# Mutating a minibinder against a Nitrosomonas PEP motif protein

The target is the PEP motif putative anchor domain protein from an unclassified Nitrosomonas.

Target sequence: MAAPMQWGNTGHWYEFISTPTSATDAFTFAQASTFDGMHGYLATITSADENWFVSNDIAGGSFAWLGGSDAGAPINQFTWRNGPETGQAFTYTSWWRDDPNNVGGEDYVFTNYQIGLWVDYTDSPFHRGEPIGYVIEYGDTPLPLVPEPETYAMLLAGLGLLSIAAHRRKVTEA

Starting 64-residue minibinder: MKILSRREFRRLARVARRYGYSAEDIAGLTGGQAQEMAIEIVQRDPDVDANDLIDLWYQVKEAA

In silico complex, binder last:
């Protein structure tokens, strides 16, 4: 797979993962991914130009999950679920014809049903036998410069516990 | 992208013209604009595939 590619000079980078993946796994895997000091999220699309870049330049016309869903919301009320647009209703859309047309609650969005056109779909890694991959976006999601506080605290606590245990052993061995 | 046959190219060019896009118009479109043209036409014409319109755009743009 190609390394992440920046959309112009926006500071946002995108990567297509072609492995057949369910929508919910794609959300998990994207958030676990890191690049250039940022954590990933499934791509969120807010303009026609971004949609073209993601659908054509990044995904190459392949089926790919985007970061939108209406799960846990009223039917067909999609929001972006990760990244800087989290919780925002869709403003730009590129729905194929009359989509979204599924019953709500578990609907997810993939692009390239036809080039650049979105459909809502269930939590499946395939549509009629064709694999669905996903697009990871990185932008405005910096990672901490130091280890997570829990990791750092465990290191310090470990050194402190070692000192305390050594002290207690000497005191109680009488 | 697929290279369109002469017959399919002519058919798709006529479709695009019917919706107000001359060859000169198409040659000047960015990728995002070509995508929006394809979406508009596909929503109004059930016999047209957006992928074919994007193939048309690439070929018109290359010929220009």
């Amino acid at each position: 797979m190609a390394a992440p590619m920046q959309w112009g000079n926006t500071g946002h980078w995108y990567e297509f993962i072609s492995t057949p993946t369910s929508a919910t796994d794609a959300f998990t895997f994207a958030q676990a991914s890191t690049f250039d000091g940022m954590h990933g999220y499934l791509a969120t699309i807010t303009s026609a130009d971004e949609n073209w870049f993601v659908s054509n330049d990044i995904a190459g016309g392949s089926f790919a999950w985007l970061g939108g869903s209406d799960a846990g919301a009223p039917i067909n009320q999609f929001t972006w679920r990760n990244g800087p647009e989290t919780g925002q209703a869709f403003t730009y859309t590129s729905w194929w014809r009359d989509d979204p047309n599924n019953v709500g609650g578990e609907d997810y969005v993939f692009t390239n049903y036809q080039i650049g056109l979105w459909v809502d779909y269930t939590d499946s890694p395939f549509h009629r036998g064709e694999p669905i991959g996903y697009v990871i976006e990185y932008g405005d999601t910096p990672l901490p410069l130091v280890p997570e506080p829990e990791t750092y605290a465990m290191l310090l606590a470990g050194l402190g516990l070692l000192s305390i245990a050594a002290h207690r052993r000497k005191v109680t061995e009488a | 992208m697929k290279i369109l046959s002469r017959r399919e190219f002519r058919r798709l060019a006529r479709v695009a013209r019917r919706y107000g896009y001359s060859a000169e118009d198409i040659a000047g479109l960015t990728g995002g604009q070509a995508q929006e043209m394809a979406i508009e036409i596909v929503q109004r014409d059930p016999d047209v595939d957006a992928n074919d319109l994007i193939d048309l755009w690439y070929q018109v743009k290359e010929a220009a």

All structures here were predicted, and every verdict on binding was calculated from them rather than measured.

## Binder helices 3 and 4 and their connecting loop

In round 1, binder Ile54 in helix 4 was mutated to Leu, and predicted affinity fell sharply relative to the starting design, which remained the reference. Both side chains packed against target Trp52 and Ile115, although binder Gln35 lost its hydrogen bond to the backbone of target Ala48. Leucine branches farther from the backbone than isoleucine and may have fitted differently, but the contacts hardly explain so large a drop.

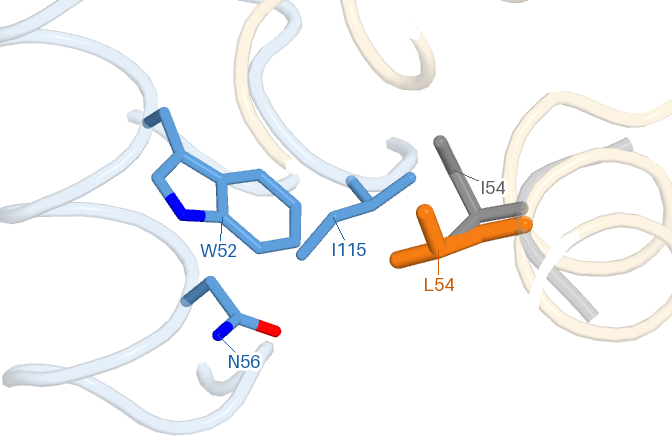
Binder Ile54 to Leu beside target Trp52, Asn56 and Ile115, with the old side chain gray, the new one orange and target residues blue. Each close-up shows one of several predicted models, with close polar atoms joined by dashes; only those that persist from model to model count as bonds in the text.

Round 2 changed Gln43 to His in helix 3, a mutation favored by the calculation. Glutamine had only grazed target Trp95 and Arg97, whereas histidine made a hydrogen bond to the Trp95 backbone. An exposed loop backbone offers partners for polar side chains, and engaging it probably helped. The His43 design became the reference.

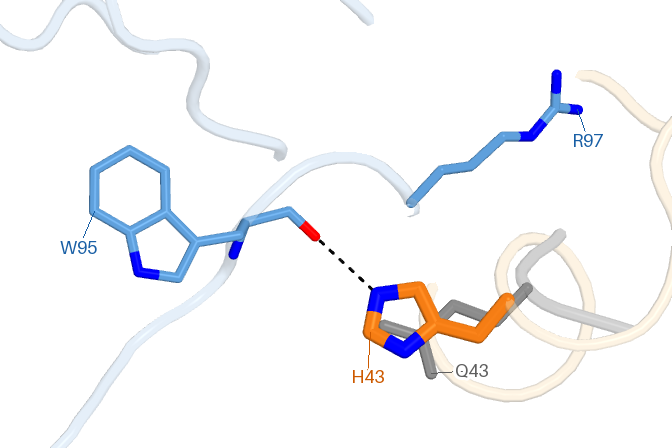
Binder Gln43 to His, with target Trp95 and Arg97.

Mutating the binder's loop residue Asp45 to Tyr in round 3 decreased predicted affinity. Aspartate had lightly touched target Arg97, and tyrosine found no stable contact. Binder Val42 and Val48 also lost their backbone hydrogen bonds to Arg97, and Val42 stopped packing against it. Aspartate may have helped shape the loop or attract the positive arginine. It was retained.

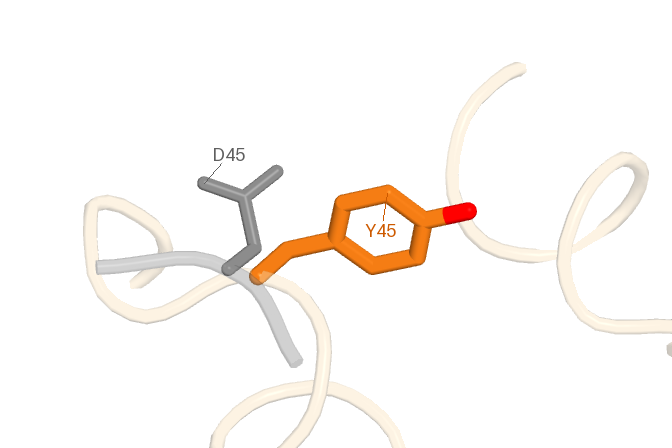
Binder Asp45 to Tyr, with no target residue near enough to be drawn.

Round 4, Gln35 to Tyr in helix 3, was strongly disfavored and was discarded. Glutamine had hydrogen-bonded to target Asn51 and the backbone of target Ala48 while packing against target Asn51 and Trp52. With tyrosine, the binder could not be placed reliably at all. A slim amide that both donates and accepts hydrogen bonds apparently suited this site in a way that a bulky ring could not.

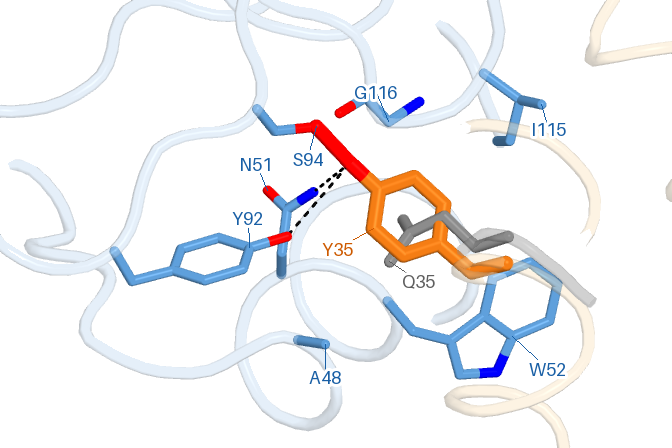
Binder Gln35 to Tyr among target Ala48, Asn51, Trp52, Tyr92, Ser94, Ile115 and Gly116.

## Helix 4 and the loop leading into it

Predicted affinity increased in round 5, when Tyr58 in helix 4 was mutated to Arg. Tyrosine had barely reached target Trp52 and Asn56, while arginine formed a hydrogen bond with Asn56. Its long, flexible chain ends in hydrogen-bond donors, which plausibly let it reach a partner that the stiff ring had missed. Arg58 joined His43 in the reference.

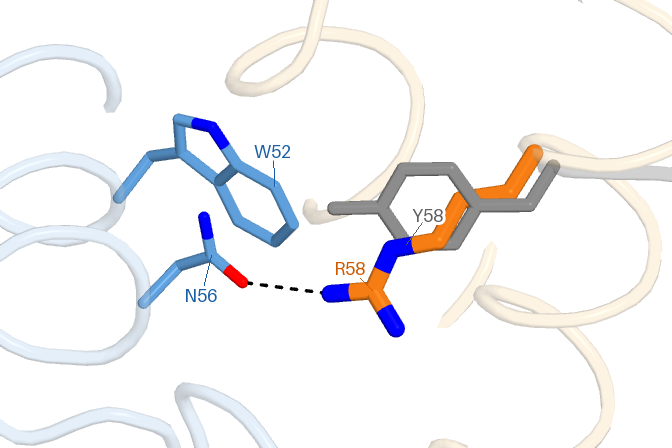
Binder Tyr58 to Arg, with target Trp52 and Asn56.

Round 6 tested Asp45 to Ala, which the calculation disfavored. In this reference, the backbone of Asp45 hydrogen-bonded to target Arg97, but alanine only brushed that residue. Binder Gln35 traded a bond to the target's Trp52 backbone for one to Ser55, and binder Asn51 stopped packing against target Gln114. Since small and large replacements had both fared worse, the loss of aspartate itself seemed the likelier cause, and Asp45 stayed.

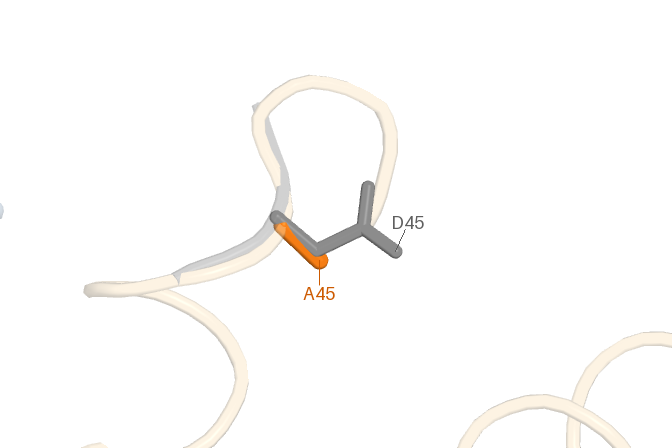
Binder Asp45 to Ala, with no target residue within drawing range.

In round 7, binder Asn51 in helix 4 was lengthened to Gln, and predicted affinity dropped steeply. Asparagine had packed against target Gln114 and Ile115 and hydrogen-bonded to the Ile115 backbone. Glutamine kept only the Ile115 packing, and binder Val48 lost its backbone bond to target Arg97. New bonds from binder Gln35 to target Ser55 and binder Asp49 to target Gln114 did not compensate. The extra methylene probably put the amide out of position, and the mutation was dropped.

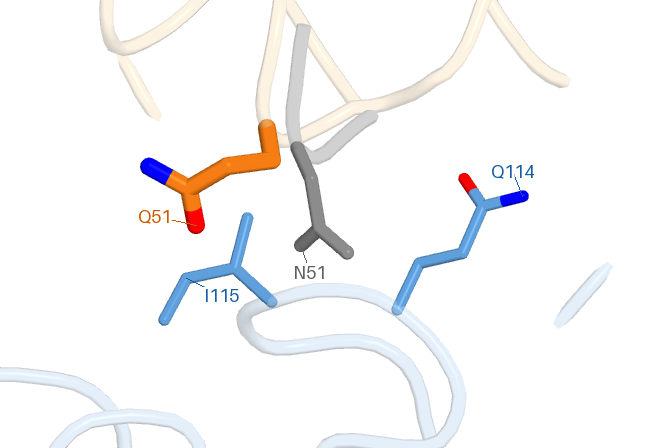
Binder Asn51 to Gln, with target Gln114 and Ile115.

## Around target Leu117, Ile115 and Trp52

The calculation favored round 8, Ile39 to Lys in helix 3. Lysine preserved isoleucine's packing against target Ser94 and Leu117 and added a hydrogen bond to the backbone of target Thr93. Its hydrocarbon stem could evidently stand in for a hydrophobic residue while its amino tip reached the loop. Binder Glu36 and Ala50 gained packing against target Tyr92 and Leu117, respectively, though binder Val42 lost its packing against target Arg97. The reference now carried Lys39, His43 and Arg58.

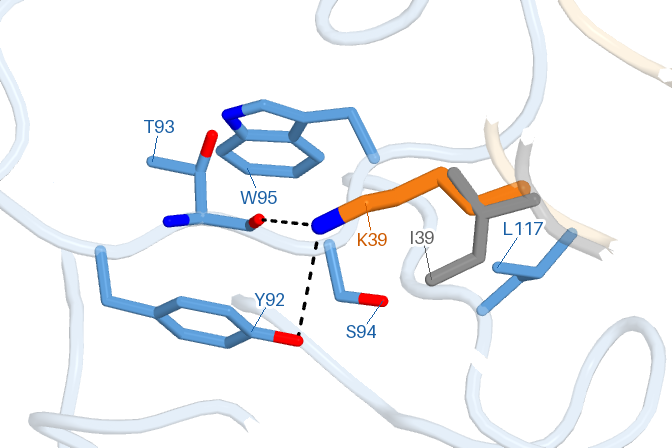
Binder Ile39 to Lys, with target Tyr92, Thr93, Ser94, Trp95 and Leu117.

Round 9 repeated Ile54 to Leu in this new background, and predicted affinity decreased, though less severely than before. Packing against target Trp52 and Ile115 again survived, while binder Gln35 exchanged a hydrogen bond to target Tyr92 for one to Ser55. The contacts gave no clear cause, but the repeated result suggested a preference for isoleucine's shape. Ile54 was kept.

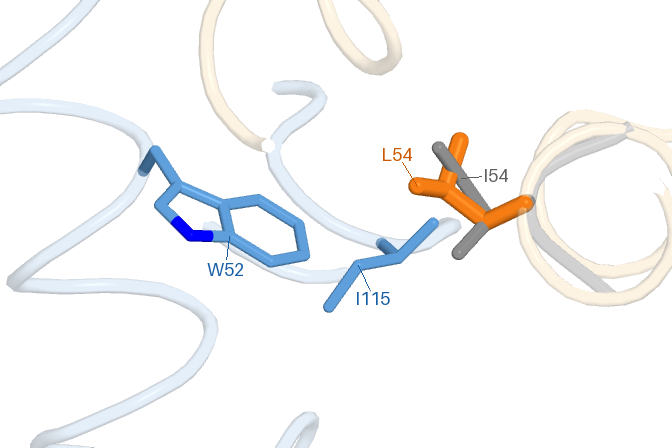
Binder Ile54 to Leu, with target Trp52 and Ile115.

Gly31 to Leu, tried in helix 3 in round 10, was heavily disfavored. Glycine had made only glancing contact with target Trp52, and the leucine variant yielded no trustworthy binding arrangement. Having no side chain, glycine may have let the helix approach the target more closely than leucine could. The reference was unchanged.

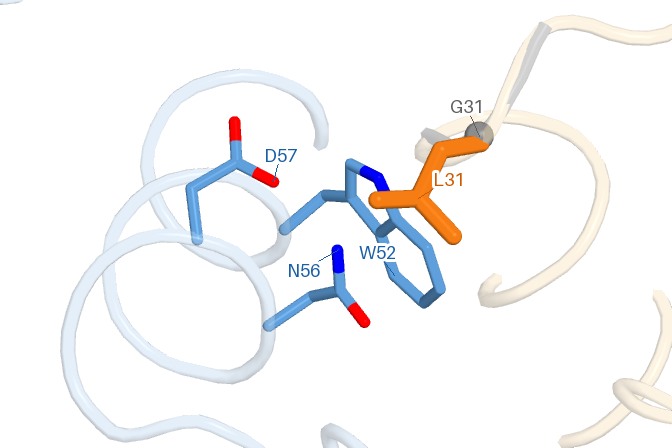
Binder Gly31 to Leu, laid onto the earlier design's pose, with target Trp52, Asn56 and Asp57.

Round 11 mutated binder Asn51 to Thr and left predicted affinity essentially unchanged. Threonine kept the hydrogen bond to the backbone of target Ile115 and packed against Ile115 instead of Gln114. Binder Val42 gained packing against target Arg97 and Leu117. Together with the glutamine result, this suggested that a short polar side chain mattered more than the amide itself. The reference kept asparagine.

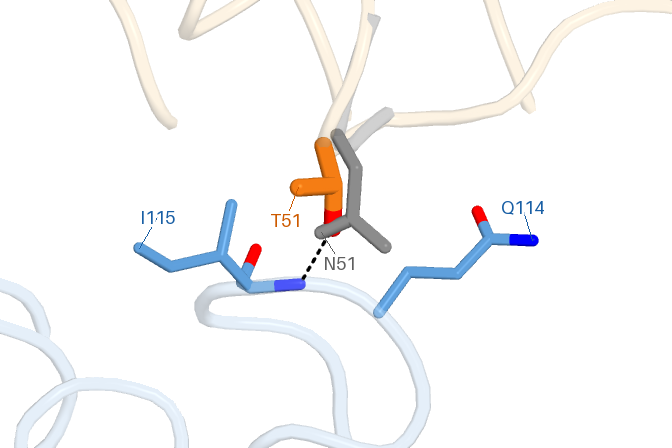
Binder Asn51 to Thr, with target Gln114 and Ile115.

## The face of helix 3

Trimming Lys39 to Ala in round 12 decreased predicted affinity. Alanine lost the bond to target Thr93 and the packing against Ser94, and scarcely touched Leu117. Binder Glu36 also lost hold of target Tyr92, and binder Gln35 lost its bond to the Trp52 backbone. Added contacts from binder Val42 and His43 to target Arg97 did not make up the difference. A methyl group was apparently too short for this site, so lysine stayed.

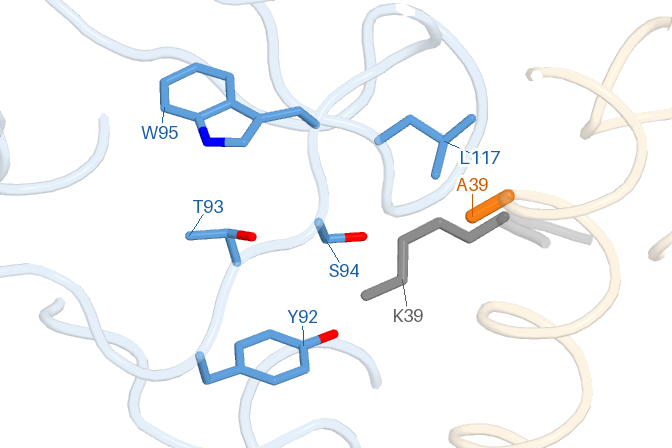
Binder Lys39 to Ala, with target Tyr92, Thr93, Ser94, Trp95 and Leu117.

Round 13, Gly31 to Lys, was disfavored by the calculation and was not carried forward. Lysine packed against target Trp52, which glycine had only skimmed, and binder Val42 gained packing against target Arg97 and Leu117. However, binder Gln35 lost its contacts with target Ala48 and Asn51 and bonded to the target's Ile115 backbone instead. Flexible lysine seemed easier to accommodate than leucine, yet making room for it apparently displaced a more valuable neighbor.

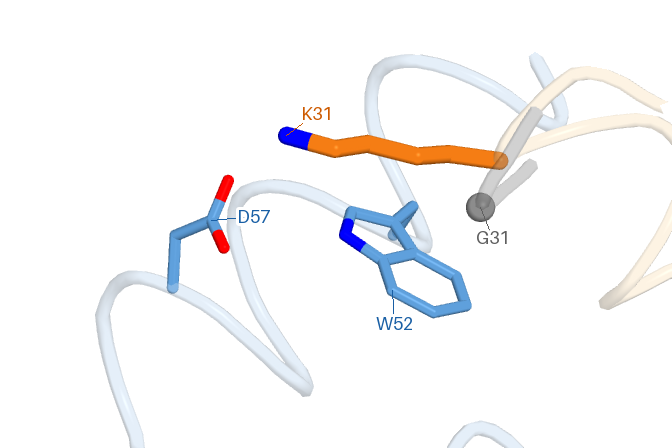
Binder Gly31 to Lys, with target Trp52 and Asp57.

With Lys39 to Phe in round 14, predicted affinity went down. The ring packed against target Ser94 and Leu117 but could not hydrogen-bond to Thr93. Binder Val42 gained packing against target Arg97 and Leu117, while target Tyr92 lost its bond with binder Gln35 and its packing with Glu36. Isoleucine, alanine and phenylalanine all lacked the polar tip of lysine, which was probably why it fared best. Lys39 remained.

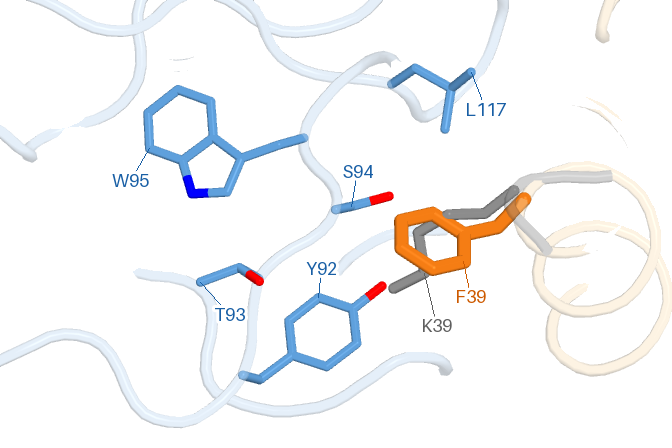
Binder Lys39 to Phe, with target Tyr92, Thr93, Ser94, Trp95 and Leu117.

The calculation disfavored Glu36 to Gln in round 15, so glutamate stayed. It had packed against target Ala48 and Tyr92 and hydrogen-bonded to Tyr92, whereas glutamine held no lasting contact. Neighboring Gln35 lost its packing against target Asn51 and its bonds to the Ala48 and Trp52 backbones, although binder Val42 gained packing against target Arg97. The two side chains are nearly the same size, so the carboxylate, a stronger hydrogen-bond acceptor, was probably what mattered.

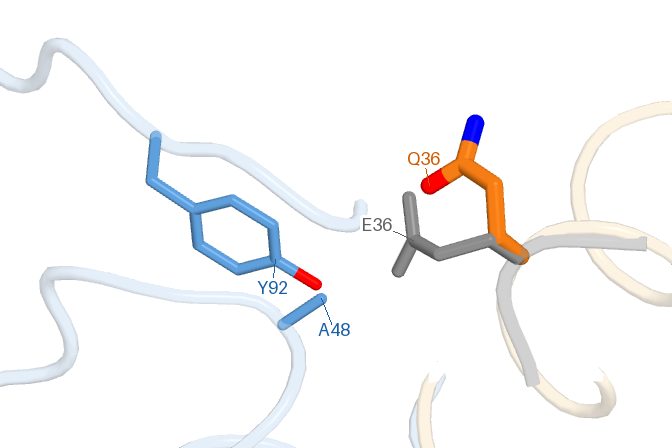
Binder Glu36 to Gln, with target Ala48 and Tyr92.

Round 16 reverted His43 to Gln, and the calculation showed no clear preference. Glutamine now did what histidine did, bonding to the backbone of target Trp95 and packing against Arg97. It had not managed this in the starting design, so histidine's earlier advantage seemed to depend on the surrounding sequence. The reference kept His43.

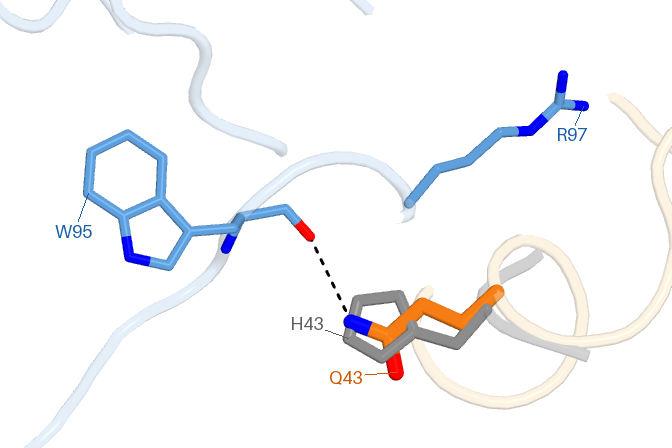
Binder His43 to Gln, with target Trp95 and Arg97.

In round 17, Gly31 to Trp caused a large decrease in predicted affinity and was set aside. Where glycine had sat lightly against target Trp52, the bulky indole left the binder without a dependable position on the target. As with leucine and lysine, the likely problem was lack of room.

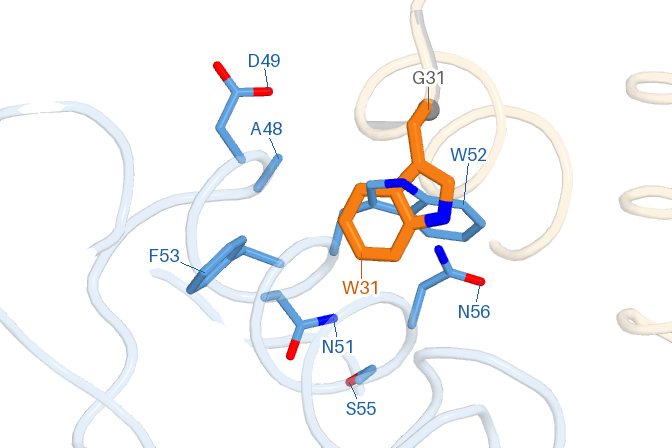
Binder Gly31 to Trp, laid onto the earlier design's pose, with target Ala48, Asp49, Asn51, Trp52, Phe53, Ser55 and Asn56.

## What this target wants from a binder

The best design was the reference from round 8, combining Ile39 to Lys, Gln43 to His and Tyr58 to Arg. Its interface was modelled with confidence, and the calculation strongly favored it over the starting design.

Final sequence: MKILSRREFRRLARVARRYGYSAEDIAGLTGGQAQEMAKEIVHRDPDVDANDLIDLWRQVKEAA

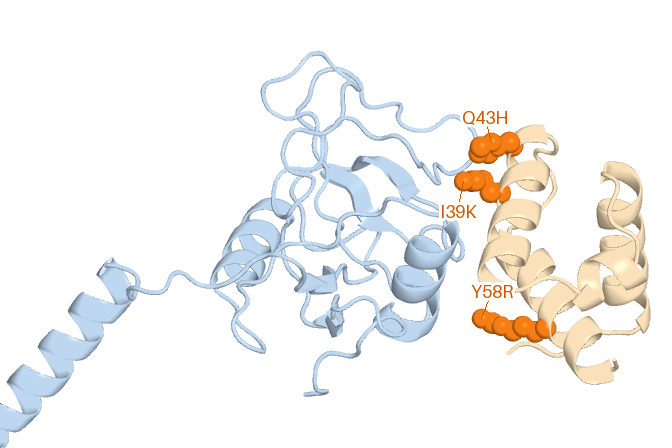
The whole final complex, with the target pale blue, the binder pale orange and side chains that differ from the start as orange spheres.

Along binder helix 3, the predictions favor polar side chains that both pack and form hydrogen bonds, often to exposed target backbone. Gln35 bridges target Ala48, Asn51, Trp52 and Tyr92, and the carboxylate of Glu36 engages Tyr92. Position 39 suits a long stem with a donor tip, lying against target Ser94 and Leu117 and reaching Thr93. Position 43 accepts histidine or, in the final background, glutamine to bond with target Trp95.

In the binder's loop, the predictions favor keeping Asp45, near where the backbones of Val42, Pro46 and Val48 bond to target Arg97. Binder Asp49 and Ala50 rest against target Gln114. In helix 4, position 51 suits a short polar residue, asparagine or threonine, facing the backbone of target Ile115. Binder Ile54 and Trp57 cover target Trp52, although Trp57 was never varied, and Arg58 reaches target Asn56.

The predictions argue against adding bulk at Gly31, placing a ring at position 35, neutralizing Glu36, removing the polar tip at position 39 or replacing Asp45. They also disfavor glutamine at position 51 and leucine at position 54, mutations that look conservative on paper but brought some of the largest decreases in predicted affinity.